# Designing a minibinder against a Christiangramia LTXXQ motif family protein

The target is an LTXXQ motif family protein from Christiangramia.

Target sequence: MKKLITVMFFLLSITVLAQERGAGRSEMSDDEMAARGARNLAMQLDLNEKQEEELKAWFAERIEYQKAQMAQKDKSRKKMKKERQEMRRDRMEMNEEQKADLREILTEEQYTKWESLQEKRRKGRKNPERMKQN

Starting binder: SDDADELDDALDRLEYQIEKYMMIGEIFNLEDEFNELNDRFQELIKEVDELDDEDDVDELLAAIDELAQELNEVAQSKFPFLVSP

In silico complex, binder last:
Amino acid sequence: MKKLITVMFFLLSITVLAQERGAGRSEMSDDEMAARGARNLAMQLDLNEKQEEELKAWFAERIEYQKAQMAQKDKSRKKMKKERQEMRRDRMEMNEEQKADLREILTEEQYTKWESLQEKRRKGRKNPERMKQN
Amino acid sequence: SDDADELDDALDRLEYQIEKYMMIGEIFNLEDEFNELNDRFQELIKEVDELDDEDDVDELLAAIDELAQELNEVAQSKFPFLVSP
Repeated sequence: MKKLITVMFFLLSITVLAQERGAGRSEMSDDEMAARGARNLAMQLDLNEKQEEELKAWFAERIEYQKAQMAQKDKSRKKMKKERQEMRRDRMEMNEEQKADLREILTEEQYTKWESLQEKRRKGRKNPERMKQN
Repeated sequence: SDDADELDDALDRLEYQIEKYMMIGEIFNLEDEFNELNDRFQELIKEVDELDDEDDVDELLAAIDELAQELNEVAQSKFPFLVSP
């Protein structure tokens, strides 16, 4: 039974954003999410029915606020992904120009050695702790 | 390159996942449970931003997968009431 709960939690953990337009899958409503949160606290704190209902309303307001914030974060995330891709593309183009320039200046043997030196730098950059030990 | 695109896609999915879990944490006053994992995610972003064209991405992809699994484990532990039978 634990594995089914785990799998279903993955699906539920996506549902808050899936209530956005266009998600196209079965979702837990805001009211159900608020109710489950309020029920959980009611069980832990021995709340009466009035307290549980007030917490449900309180969670519903927090859900509405956080969904608006998440929509904005979604836009920012997509913008940052595009900017990251553009910056990487620009770096790759600059690296190709560098390679072309060096091939005109260096002999084939010198160029091969230069590439080897760059490989060492790349490996060191990926793990500074490994470089430090050498 | 296709490796860099795969890495960007994986990072985007992880970013969405952590933003979602932190949002749920803020709704239910459990957002502190994700602070360490969010810090590790920010370090992964820095490593991805520093990638060179010729860098091998397999270690970063594995780190992303590991962090995604840890995020899910924390979420399951802290939000069990959101799991349907």

All structures here are computed, and every verdict on binding is a prediction drawn from a modeled interface, not a measurement.

## The acidic loop after the second helix

Glu50Ala leaves predicted binding about level with the starting design, our reference for now. Binder Glu50 has a backbone hydrogen bond with target Arg125, whereas alanine makes no lasting contact. The binder repositions and its Asp55 loses a salt bridge to that same arginine, so these links look dispensable.

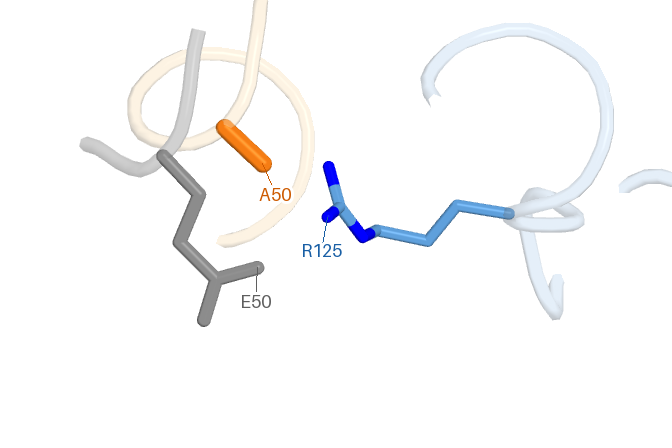
Glu50Ala near target Arg125, with the old side chain in gray, the new one in orange and target residues in blue. Dashes in these pictures mark polar contacts in a single prediction; the text counts only contacts that most of the models share.

With Asp53Phe, the prediction again hardly moves. Binder Asp53 lies against target Met92, close to the negative charge of target Glu96. Phenylalanine removes that like-charge pairing and touches target Met92 and Asn95 in an altered pose. It sounds sensible, but earns nothing.

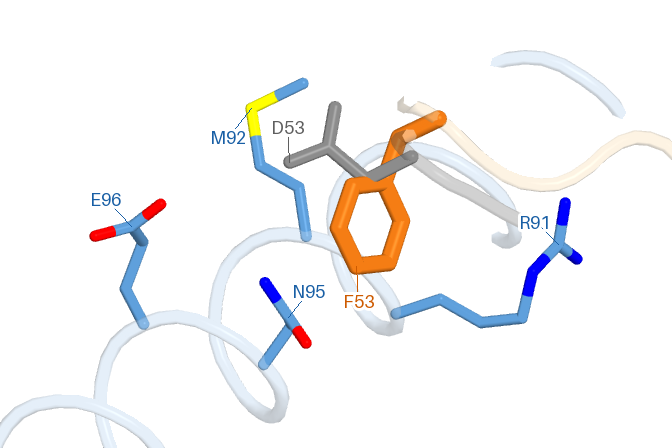
Asp53Phe with target Arg91, Met92, Asn95 and Glu96.

Tyr21Asn + Asp52Asn + Val83His ties with the reference by the score. Neutral Asn52 stays against target Arg122 but gives up the salt bridge to Arg125. His83 keeps the backbone hydrogen bond with target Arg36, and binder position 21 makes no persistent contact in either form.

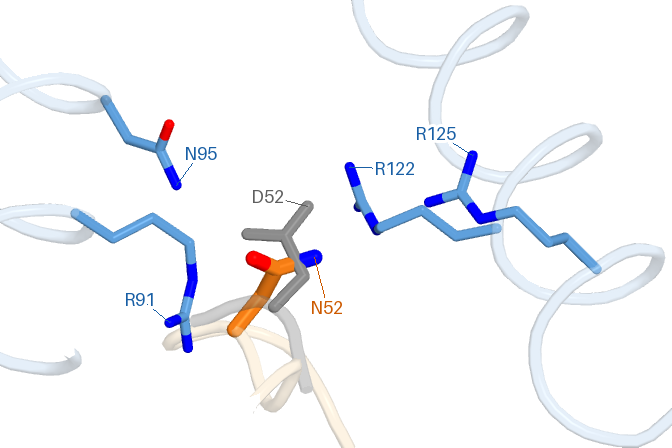
Asp52Asn with target Arg91, Asn95, Arg122 and Arg125.

## The first helix and the third

Asp12Ile + Glu15Trp + Phe79Leu is about as likely to bind as the reference, by the model. Ile12 trades a salt bridge with target Arg77 for nonpolar contact with it, while still touching Lys81. Trp15 reaches target Met80 as well as Arg77, and binder position 79 stays uninvolved. New salt bridges form from binder Asp5 and Asp8 to target Arg88 and Arg84, so gains and losses may cancel.

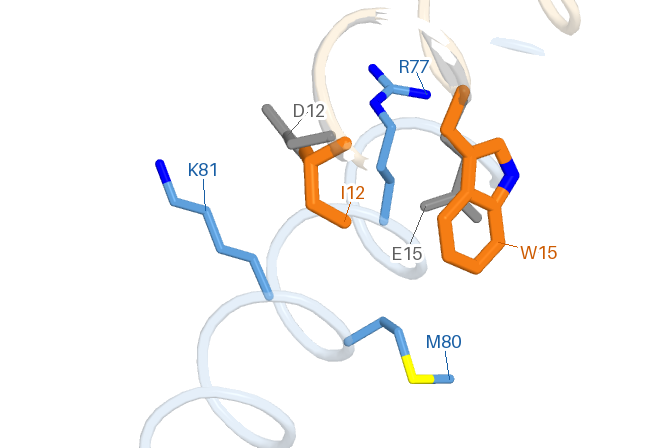
Asp12Ile and Glu15Trp with target Arg77, Met80 and Lys81.

Phe28Met comes out far behind in the prediction. Binder Phe28, at the end of the first helix, rests against target Met33, Gly37 and Phe59. With methionine there, the model cannot place the binder reliably. Both side chains are hydrophobic, so the ring's shape probably matters: a flat, rigid group can cover the space left by a glycine in a way a flexible chain may not.

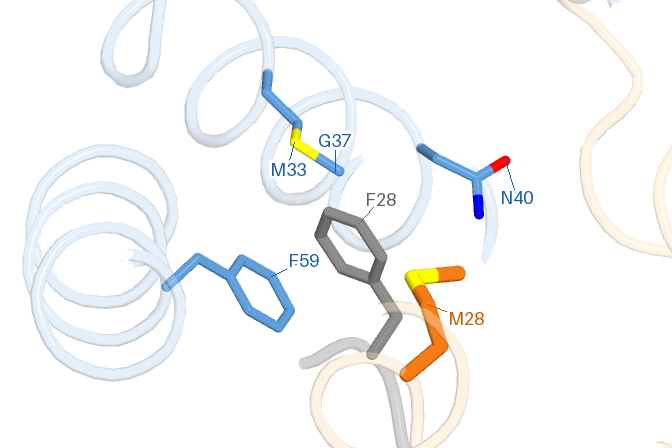
Phe28Met laid onto the earlier design's pose, with target Met33, Gly37, Asn40 and Phe59.

Ala75Ser makes no real difference to predicted binding. Neither residue at this spot on the binder's third helix holds a contact with the target, so the added hydroxyl has no evident partner.

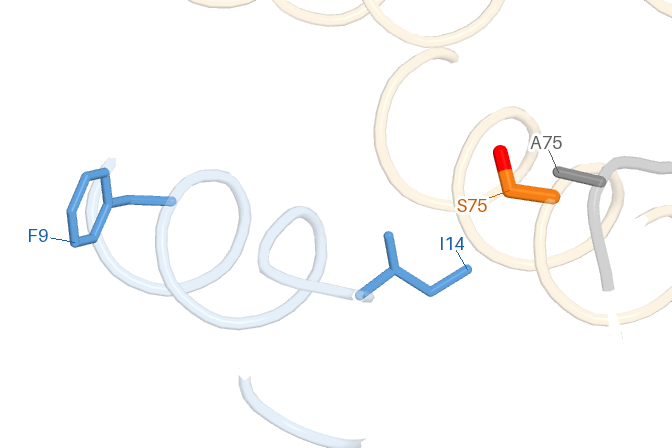
Ala75Ser with target Phe9 and Ile14.

The model also sees a draw for Arg40Lys + Asn72Gln + Val83Ile. Binder position 40 remains out of contact, while the longer Gln72 reaches target Leu11 and Leu12. Ile83 preserves the hydrogen bond with target Arg36, as histidine does, which fits a backbone interaction that cares little about the side chain.

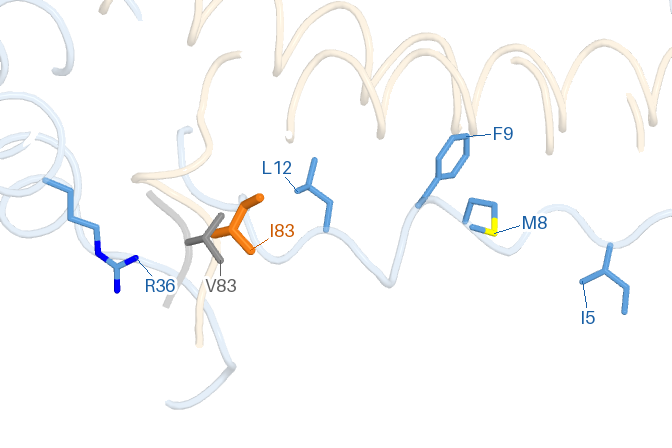
Val83Ile with target Ile5, Met8, Phe9, Leu12 and Arg36.

## The acidic loop, third helix and tail

Glu50Asp + Glu54Leu + Asp55Glu is predicted neither to stabilize nor to destabilize the complex. The binder moves, and position 50 loses its hydrogen bond with target Arg125. Leu54 gives up salt bridges to target Lys99 and Arg122, while Glu55 loses those to Arg122 and Arg125 and ends up near acidic Glu119. Shedding all this at no clear cost suggests that these charge pairs are not the main anchor.

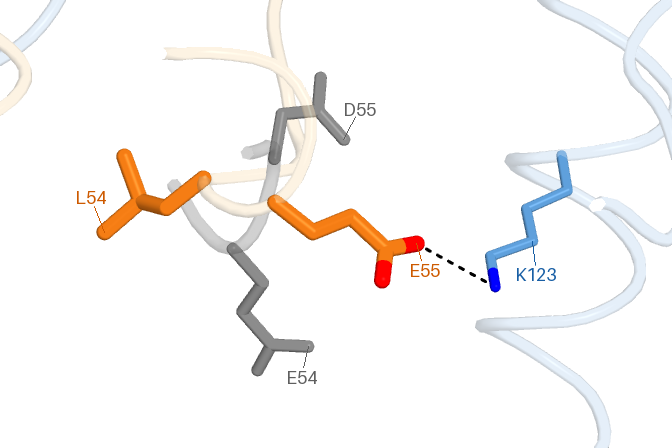
Glu54Leu and Asp55Glu with target Lys123, the old binder laid onto the new pose.

Ala75Gly scores much like the reference. Binder position 75 still has no stable contact, though the pose changes. Glycine usually weakens a helix, but no penalty shows here.

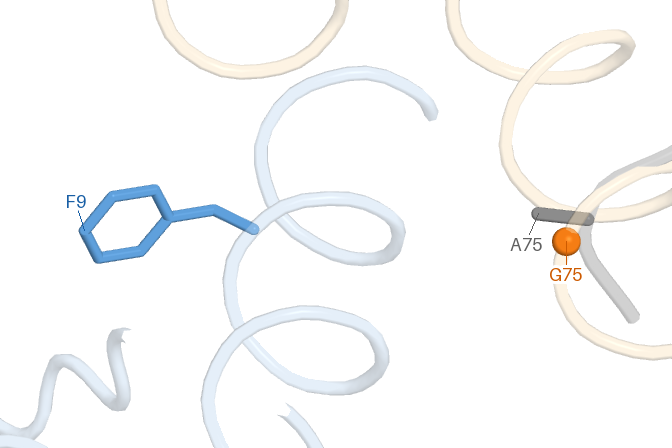
Ala75Gly with target Phe9.

Ala4Gln + Asp55Phe + Phe81His is predicted to impair binding. Gln4 and Phe55 both settle against target Met92 in a new pose, with position 55 losing its salt bridges to Arg122 and Arg125. In the binder's tail, His81 retains contact with target Arg36 and Asn40 but no longer covers Gly37. Since Glu55 loses the same bridges in a variant that ties, the smaller, more polar ring at 81 is a reasonable suspect, though it is not tested alone.

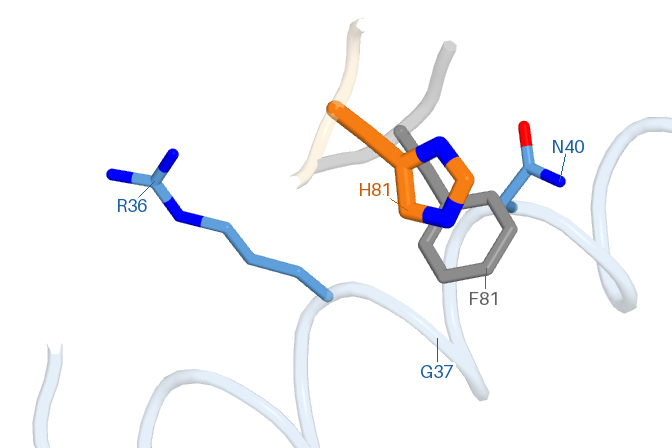
Phe81His with target Arg36, Gly37 and Asn40.

Leu51Val + Glu59Asp + Ala75Glu is inferior by the score. Val51 leans on target Arg88 in place of the backbone hydrogen bond that leucine makes with Arg91. Binder position 59 only grazes the target either way, and Glu75 gains a salt bridge to target Arg25. The binder shifts, pulling its Asp52 and Asp53 off target Arg122 and Met92. Branched valine may suit the loop poorly, but the changes cannot be separated.

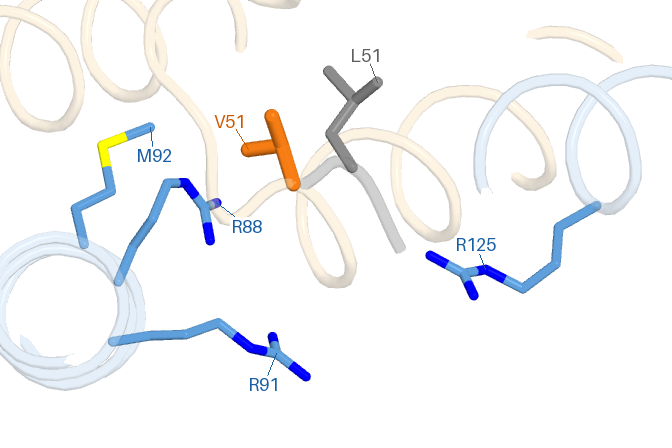
Leu51Val with target Arg88, Arg91, Met92 and Arg125.

## The face along the target's long helix

Leu11Phe + Asp49Tyr + Asp53Glu comes out ahead in the prediction and becomes the reference. Binder Leu11 and Asp49 only brush the target. Now Phe11 lies against target Arg84, while Tyr49 spreads over Met80, Arg84 and Met87, hydrogen bonding to the Met80 backbone and making a backbone hydrogen bond with Arg91. Glu53 touches target Arg88 as well as Met92, and in the adjusted pose binder Asp8 pairs with Arg84.

Aromatic rings suit methionine and the flat end of arginine, so fuller coverage of this patch plausibly explains the gain. No single change can claim it.

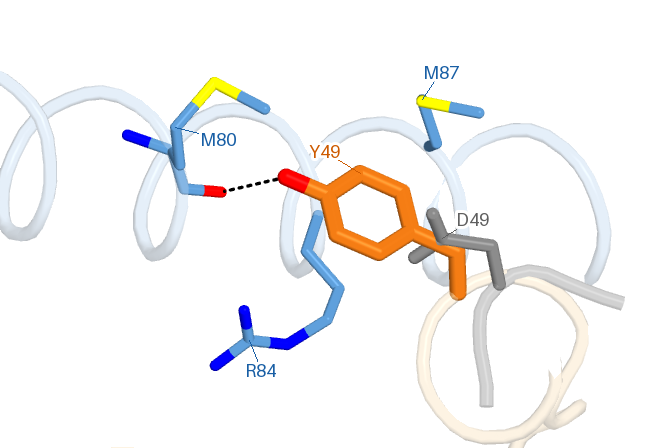
Asp49Tyr with target Met80, Arg84 and Met87.

Glu19Leu + Glu26Leu + Glu47Thr finishes even with this new reference in the prediction. Binder Glu19 forms a salt bridge with target Arg77 but also sits near acidic Asp74. Leucine removes both charge interactions while touching target Met70, Lys73 and Arg77. Leu26 keeps the contacts with target Arg62 and Gln66, and Thr47 forfeits a salt bridge to Arg130. Binder Asp52 also loses its bridge to Arg91 as the pose moves.

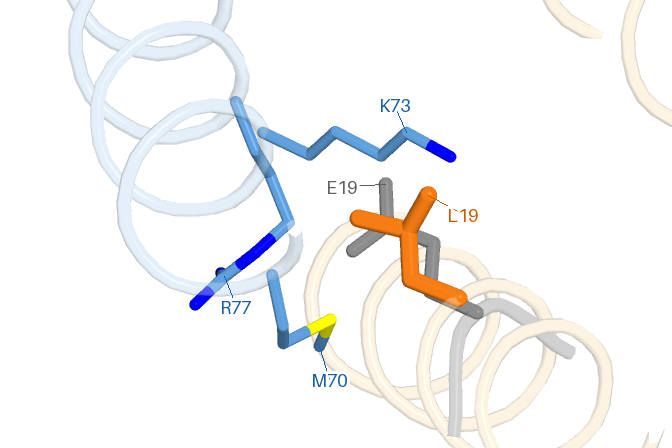
Glu19Leu with target Met70, Lys73 and Arg77.

Glu19Asn is predicted to improve binding, and it takes over as the reference with the previous gain retained. Asparagine still touches target Met70 and Lys73, without the Arg77 salt bridge or the repulsion from Asp74. Binder Asp12 now rests against Arg77, while Tyr49 loses its hydrogen bond to target Met80.

The charge at 19 may cost more than it earns. Leucine removes it too without a gain, so either the accompanying changes mask the benefit or a small polar residue fits better.

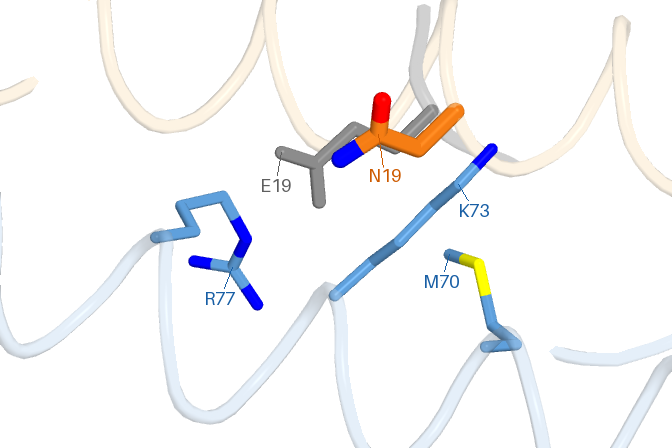
Glu19Asn with target Met70, Lys73 and Arg77.

## The third helix and the central face

Asp65Ser leaves the predicted stability of the complex essentially unchanged. Binder Asp65 only skims target Lys3, Thr6 and Val7. Serine drops these faint contacts as the pose adjusts, and they seem to count for little.

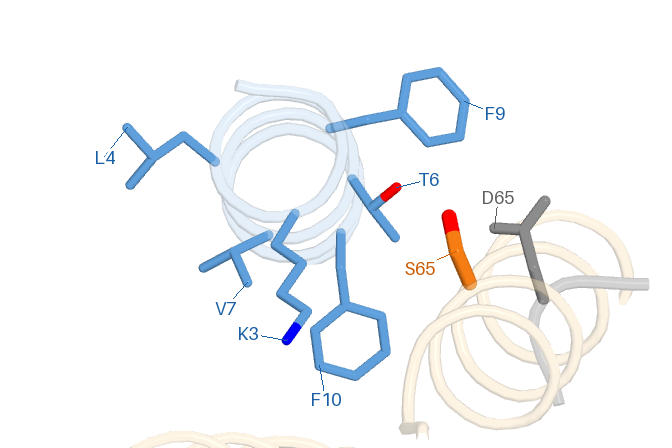
Asp65Ser with target Lys3, Leu4, Thr6, Val7, Phe9 and Phe10.

Asn19Glu + Ile24Phe + Glu53Asp is less likely to bind than the reference, by the model. Glu19 brings back both the salt bridge to target Arg77 and the proximity to Asp74. Phe24 reaches target Met33, whereas isoleucine just grazes Leu17, and the shorter Asp53 keeps target Met92 but loses Arg88. The decline agrees with the single change at 19, although the other changes may contribute.

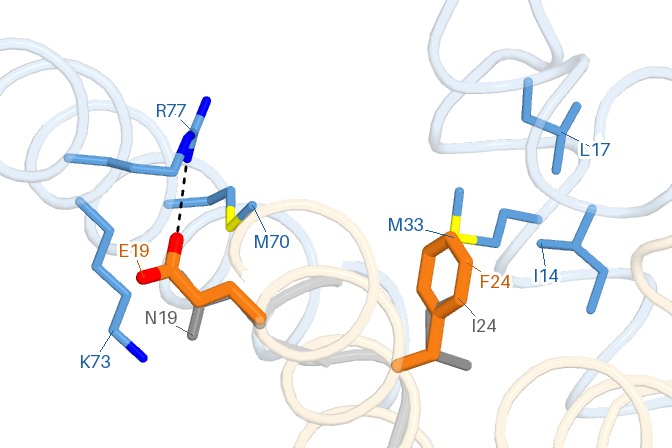
Asn19Glu and Ile24Phe with target Ile14, Leu17, Met33, Met70, Lys73 and Arg77.

## The complete interface

The best design carries Leu11Phe + Glu19Asn + Asp49Tyr + Asp53Glu. It is predicted to bind better than the starting design, with a confidently modeled interface.

Final binder: SDDADELDDAFDRLEYQINKYMMIGEIFNLEDEFNELNDRFQELIKEVYELDEEDDVDELLAAIDELAQELNEVAQSKFPFLVSP

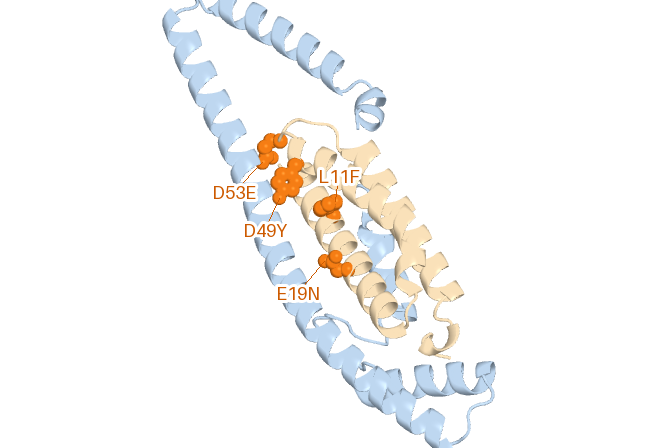
The final complex, with the target in pale blue, the binder in pale orange and side chains that differ from the start as orange spheres.

Above all, the predictions favor keeping binder Phe28 against target Met33, Gly37 and Phe59, where even methionine is a poor substitute. Binder Phe81 covers the neighboring Arg36, Gly37 and Asn40 and is also worth keeping, on weaker evidence. Binder Tyr16, Met23 and Ile27 supply largely nonpolar contact along the target helix from Arg62 to Arg77, though they are never varied.

Further along, the model favors Phe11, Tyr49 and Glu53 as a set, with rings over target Met80, Arg84 and Met87 and the longer acid beside Arg88. At binder position 19, near target Asp74, it prefers neutral asparagine to glutamate.

Binder positions 50, 54, 65 and 83 tolerate the replacements tried, and 75 accepts small residues. The predictions argue against replacing the ring at 28, restoring the acid at 19, or judging a design by its salt bridges, which often come and go here without changing the expected binding.